The target was a DUF1902 domain-containing protein from Methylococcaceae.

Target sequence: MATIFVIDVSVCEGVWTAECDELGLVTEAASYDELTKRAGAIAPELAELNHVDLDSDSIRLRFSHEQSFNRLAG

Starting antibody Fv, with heavy (HC) and light (LC) chains each numbered sequentially: VH: QVQLKESGPGLVAPSQSLSITCTVSGFSLTDYVVHWVRQPPGKGLEWLGVIQVLGTTNYNSALMSRVSISKDNSKSQVFLKMKSLQTDDTAMYYCARGPDYGSAYYWYLDYWGQGTSVTVSS VL: QAVVTQESALTTSPGETVTLTCRSSTGAVTGVHFANWVQEKPDHLFTGLIGGTNKRFPGVPARFSGSLIGDKAALTITGAQTEDEAIYFCALAPKRRVVFGGGTKLTVL

All structures and changes in binding were computed predictions, and none was measured at the bench.

Round 1 paired HC Y105M with LC G31L, and the variant came out behind the starting design in the prediction. The HC Y105 ring had rested against I42 and E45 on a target helix, while LC G31 had only grazed target L49 and N50. The variant could not be placed on the target reliably, so its contacts offered no explanation. The starting design remained the template.

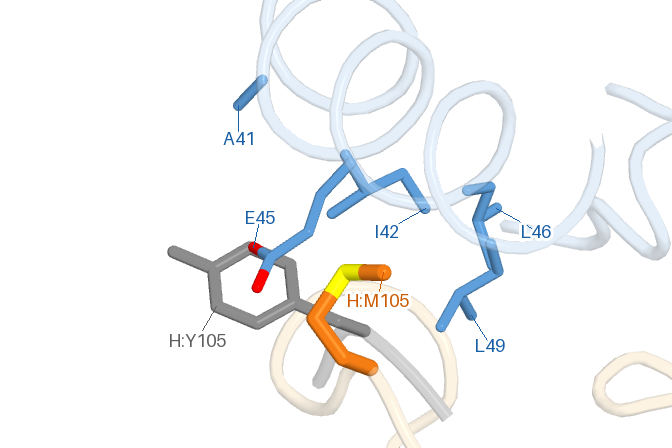
HC Y105M near target I42, E45 and L46, with the old side chain gray, the new one orange and target residues blue. Throughout, dashed lines are the polar contacts of just the one model drawn; the description keeps to bonds found in a majority of the models.

Round 2 combined HC Y105M with HC G102I, and predicted affinity was lower than the template's. HC G102 had lightly touched target V26, T27, R38 and I42. Again no dependable pose emerged, and the pair was dropped. The shared mutation cast suspicion on losing the HC Y105 ring, though Y105M was never tried alone.

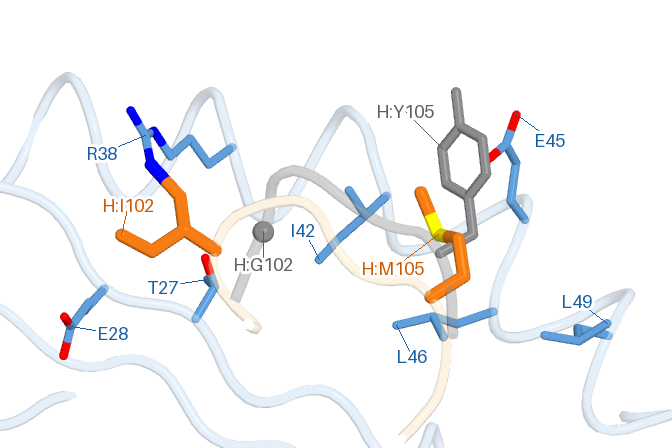
HC Y105M and G102I beside target R38, I42 and E45.

In round 3, HC W107Y and LC V32I were predicted to boost binding. LC I32 kept the valine's contacts with target G24 and N50 and added a backbone hydrogen bond to N50. HC Y107 brushed target V26, where the tryptophan had made no lasting contact. Elsewhere, HC V53 gained a backbone hydrogen bond to target E28, HC L54 reached A30 and HC A104 met E45, although LC F34 lost L49. The benefit may have come from several small adjustments, and both mutations entered the template.

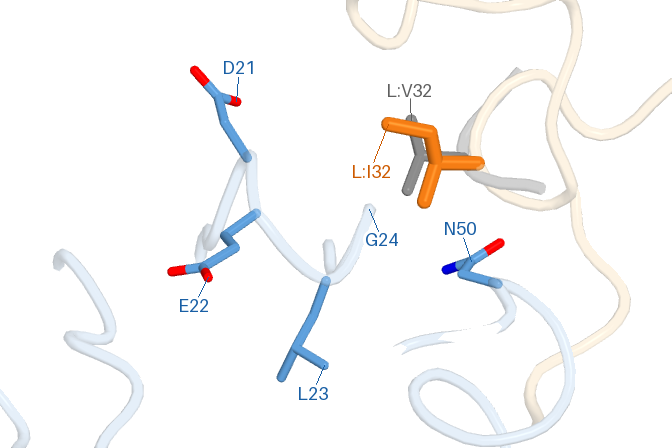
LC V32I with target L23, G24 and N50.

Round 4 introduced HC V33R, N58F and Y106P, which together were predicted to stabilize the complex. HC F58 laid a ring against target V26, a hydrophobic strand residue that the asparagine had not engaged. HC P106 kept its contact with V26 but gave up the tyrosine's contact with target L25 and hydrogen bond to the V26 backbone. HC Y101 left V26, settled against target E28 and R38, and hydrogen-bonded to the E28 backbone.

These gains apparently outweighed poorer electrostatics, since HC R33 sat near the likewise positive target R38 and HC D100 lost its salt bridge to that residue. All three mutations were carried forward, their separate contributions unknown.

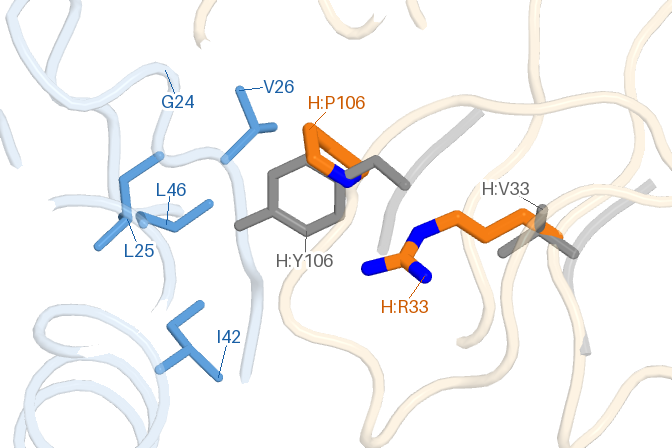
HC Y106P and V33R with target L25, V26 and I42.

With HC T56Y and LC I32N, the round 5 variant was predicted to bind more weakly. HC Y56 reached target T17, V26 and E19 but lost the threonine's side-chain hydrogen bond to E28, and HC Q52 and Y101 stopped leaning on E28. LC N32 traded the isoleucine's packing against target L23 and G24 for hydrogen bonds to N50 and the E22 and G24 backbone. Polar groups must shed water to form such bonds, so these may not have repaid the lost contacts. The template stayed as it was.

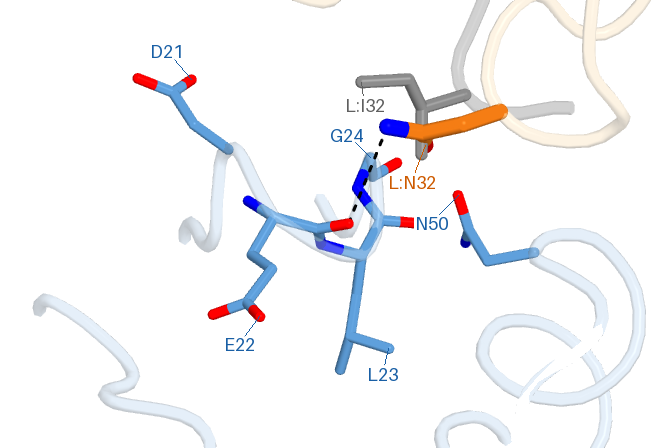
LC I32N beside target E22, L23, G24 and N50.

Round 6 tried HC L54G with LC K95V and came out far behind in the prediction. HC L54 had covered V15, E28 and A29 on the target strands, whereas glycine retained only the backbone hydrogen bond to E28. LC V95 touched target E19, D21, G24 and V26, but removed a positive charge from beside the acidic D21. Lost hydrophobic cover, a looser loop and poorer charge matching were all plausible causes. Neither mutation was kept.

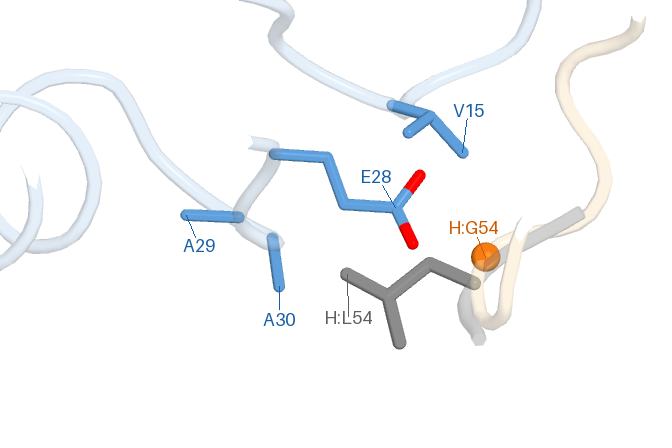
HC L54G with target V15, E28, A29 and A30.

The round 7 mutations, HC Y101F and S103R, were predicted to diminish binding. HC F101 still lay against target E28 and R38 but lacked the hydroxyl that had bonded to the E28 backbone. HC R103 formed a salt bridge with target E45 and a backbone hydrogen bond to R38, where serine had merely skimmed I42. Those gains seemingly did not offset the missing hydroxyl or the packing lost by HC A104 and LC I32, and the pair was discarded.

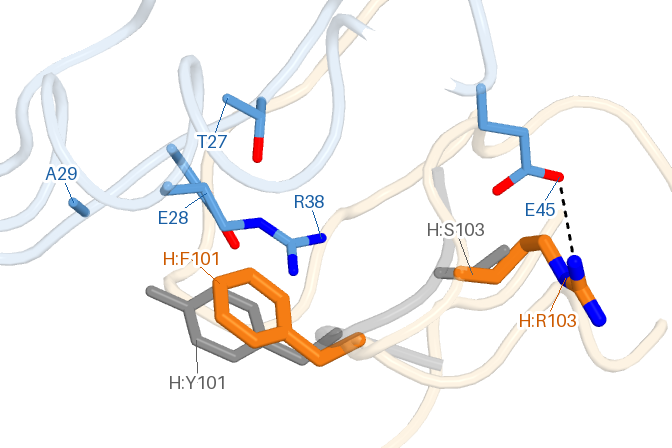
HC Y101F and S103R near target E28, R38 and E45.

Round 8 brought HC Y101D and LC F34N, and predicted affinity was much lower. HC D101 lost the ring's packing and the bond to the target E28 backbone, and it placed a negative charge near target E34. LC N34 made no stable contact, whereas phenylalanine had met target G24 and L46. The whole pose shifted, and HC F58 came off target V26. Removing two rings while adding charge repulsion probably accounted for the drop. The template was retained.

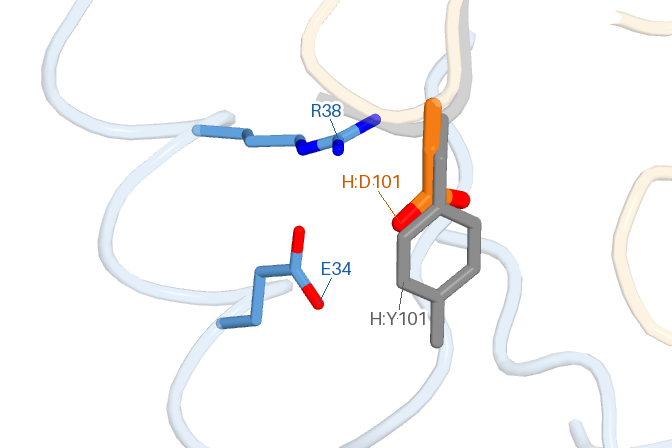
HC Y101D near target E34 and R38, with the old binder laid onto the new pose.

In round 9, HC G102Y with LC P94Y came out ahead in the prediction. HC Y102 only grazed target R38 and I42, as glycine had, and LC position 94 had no persistent target contact before or after. The only new contact was between HC L54 and target A30, so the interface did little to explain the result. An effect on loop shape was possible, as glycine and proline both have unusual backbone preferences. This variant became the template.

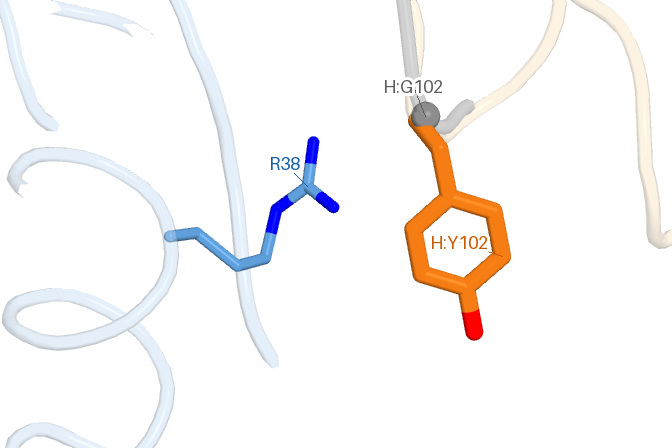
HC G102Y beside target R38.

Round 10 made three mutations, HC Y102F, HC Y105N and LC G31K, which were predicted to destabilize the complex. HC F102 remained as peripheral as the tyrosine. HC N105 lost the hydrogen bond to target E45 and the contact with L49 that Y105 had made. LC K31 reached target L49, but LC F34 withdrew from it and HC P106 left V26. The set was rejected, adding to the indirect evidence that tyrosine at HC 105 suited this helix.

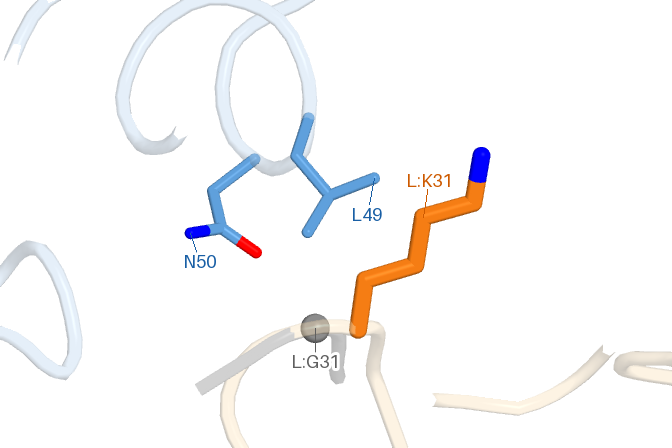
LC G31K next to target L49 and N50.

Carrying HC Q52F and LC R97Q, the round 11 variant was predicted to bind more tightly. HC F52 preserved the glutamine's contact with target E28 and extended to V26, joining HC F58 and P106 around that valine. HC T56 gained a hydrogen bond to target T17, while HC Y101 lost its packing against E28. LC position 97 had no regular target contact in either form. Better burial of V26 was the likeliest reason, though the two mutations were not separated. Both went into the template.

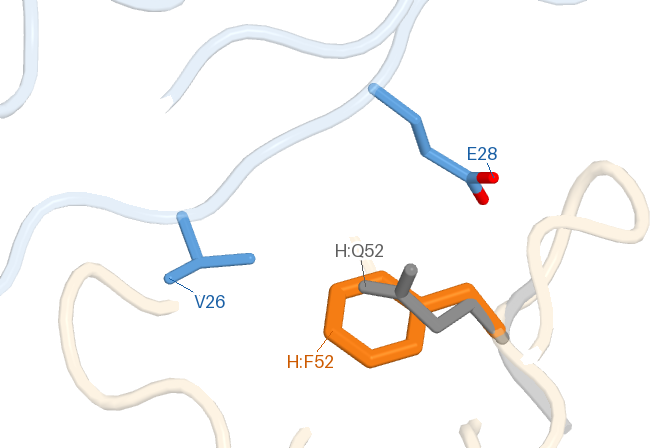
HC Q52F with target V26 and E28.

Round 12 tested HC A104T and LC F34D, leaving predicted affinity about the same. HC T104 held the alanine's contacts with target I42 and L46 and added packing and a hydrogen bond at E45. LC D34 lost the ring's contacts with target G24, L46 and L49, while HC Y105 gained contact with E45 and L46. Gains and losses along the helix may have cancelled, and the LC F34 ring appeared dispensable in this setting. The template did not change.

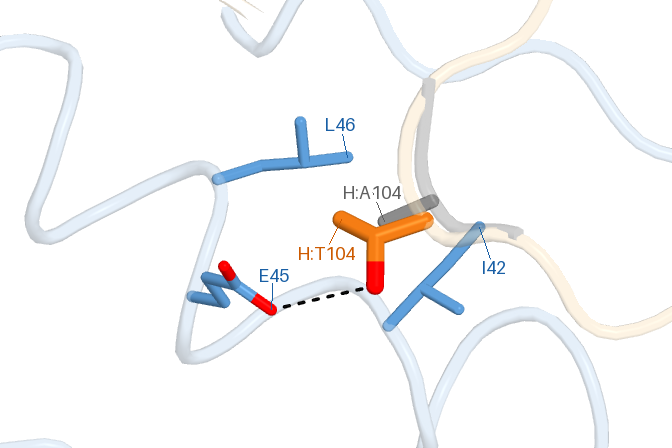
HC A104T alongside target I42, E45 and L46.

For round 13, the mutations were HC L54G and Y101K, and the prediction put the variant behind. Glycine again gave up the leucine's cover of target V15, E28 and A29, and here A30 as well. HC K101 made only glancing contact with target T27 and R38 and lost the tyrosine's hydrogen bonds. A flexible, positive side chain was probably a poor substitute for a ring next to R38. Neither mutation was adopted.

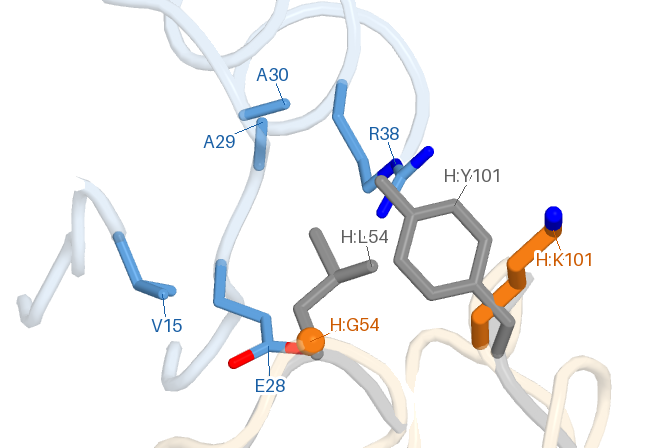
HC L54G and Y101K with target V15, E28, A29 and R38.

Round 14 coupled the reversion HC F52Q with LC R96L, and binding was predicted to weaken. HC Q52 still touched target E28 but no longer reached V26. LC L96 lay against target E19 and V26 without the arginine's salt bridge to E19, and the bridge from LC K95 to target D21 also disappeared. The result fitted a useful role for HC F52, although the lost charge pairs could have contributed. The template stood.

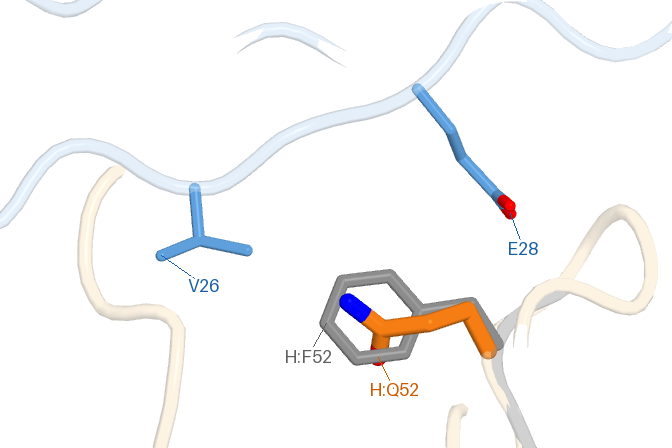
HC F52Q beside target V26 and E28.

In round 15, HC L54F, HC L109M and LC T30G came out roughly level with the template in the prediction. HC F54 reproduced all of the leucine's contacts, suggesting that either large hydrophobic residue could serve. HC position 109 had no lasting target contact in either form, and LC G30 lost only a faint touch on target N50. The backbone hydrogen bond to target R38 passed from HC Y101 to Y102. None of the three was carried forward.

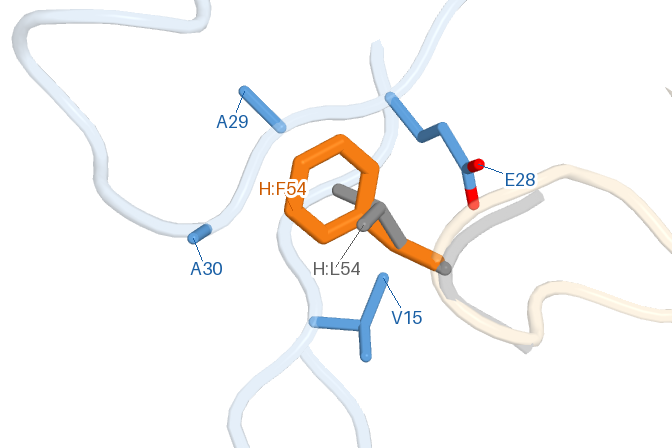
HC L54F near target V15, E28, A29 and A30.

Round 16 joined HC S103F to LC R96Y, with no appreciable change in predicted binding. HC F103, like serine, scarcely met target R38. LC Y96 lost the salt bridge to target E19 but stayed against that residue and also reached V26. HC Y105 exchanged its hydrogen bond to target E45 for contact with L46. New packing may have made up for the lost polar bonds, and the template was left alone.

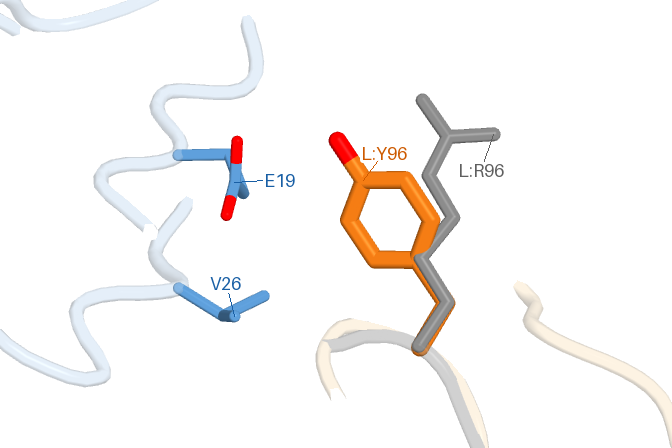
LC R96Y with target E19 and V26.

The best design was the template from round 11, which came out far ahead of the start in the prediction and had a confidently modelled interface. It carried HC V33R, Q52F, N58F, G102Y, Y106P and W107Y, with LC V32I, P94Y and R97Q.

Final sequence: VH: QVQLKESGPGLVAPSQSLSITCTVSGFSLTDYRVHWVRQPPGKGLEWLGVIFVLGTTFYNSALMSRVSISKDNSKSQVFLKMKSLQTDDTAMYYCARGPDYYSAYPYYLDYWGQGTSVTVSS VL: QAVVTQESALTTSPGETVTLTCRSSTGAVTGIHFANWVQEKPDHLFTGLIGGTNKRFPGVPARFSGSLIGDKAALTITGAQTEDEAIYFCALAYKRQVVFGGGTKLTVL

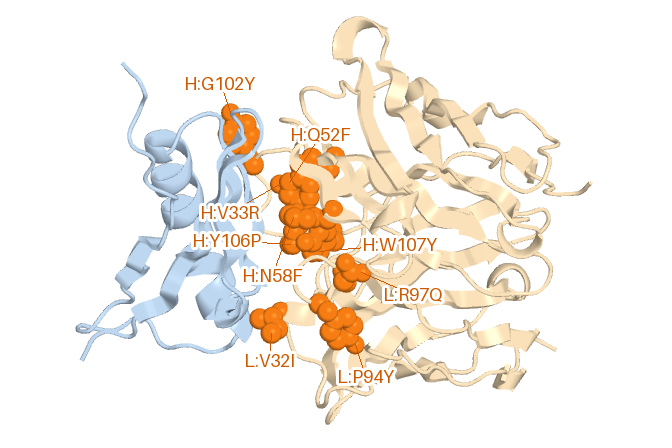
The whole final complex, with the target pale blue, the binder pale orange and side chains that differ from the start as orange spheres.

Mutations always came in groups, so the preferences at single positions remained inferences. On the target strands, the predictions favored hydrophobic cover: aromatic rings at HC 52 and 58 around target V26, and leucine or phenylalanine at HC 54 over V15 and A29. They also favored keeping the hydrogen bonds to target E28, made by the HC 53, 54 and 56 backbone and the hydroxyls of HC T56 and Y101.

Along the target helices, the favored designs had tyrosine at HC 101 against R38, tyrosine at HC 105 near E45, a small residue at HC 104 against I42 and L46, and isoleucine at LC 32 between L23 and N50. LC K95 and R96 matched the acidic target D21 and E19, although tyrosine was tolerated at LC 96. The predictions disfavored variants that cut HC 54 to glycine, replaced HC Y101 or Y105, or put asparagine at LC 32 or valine at LC 95, even when new hydrogen bonds or a salt bridge appeared in exchange.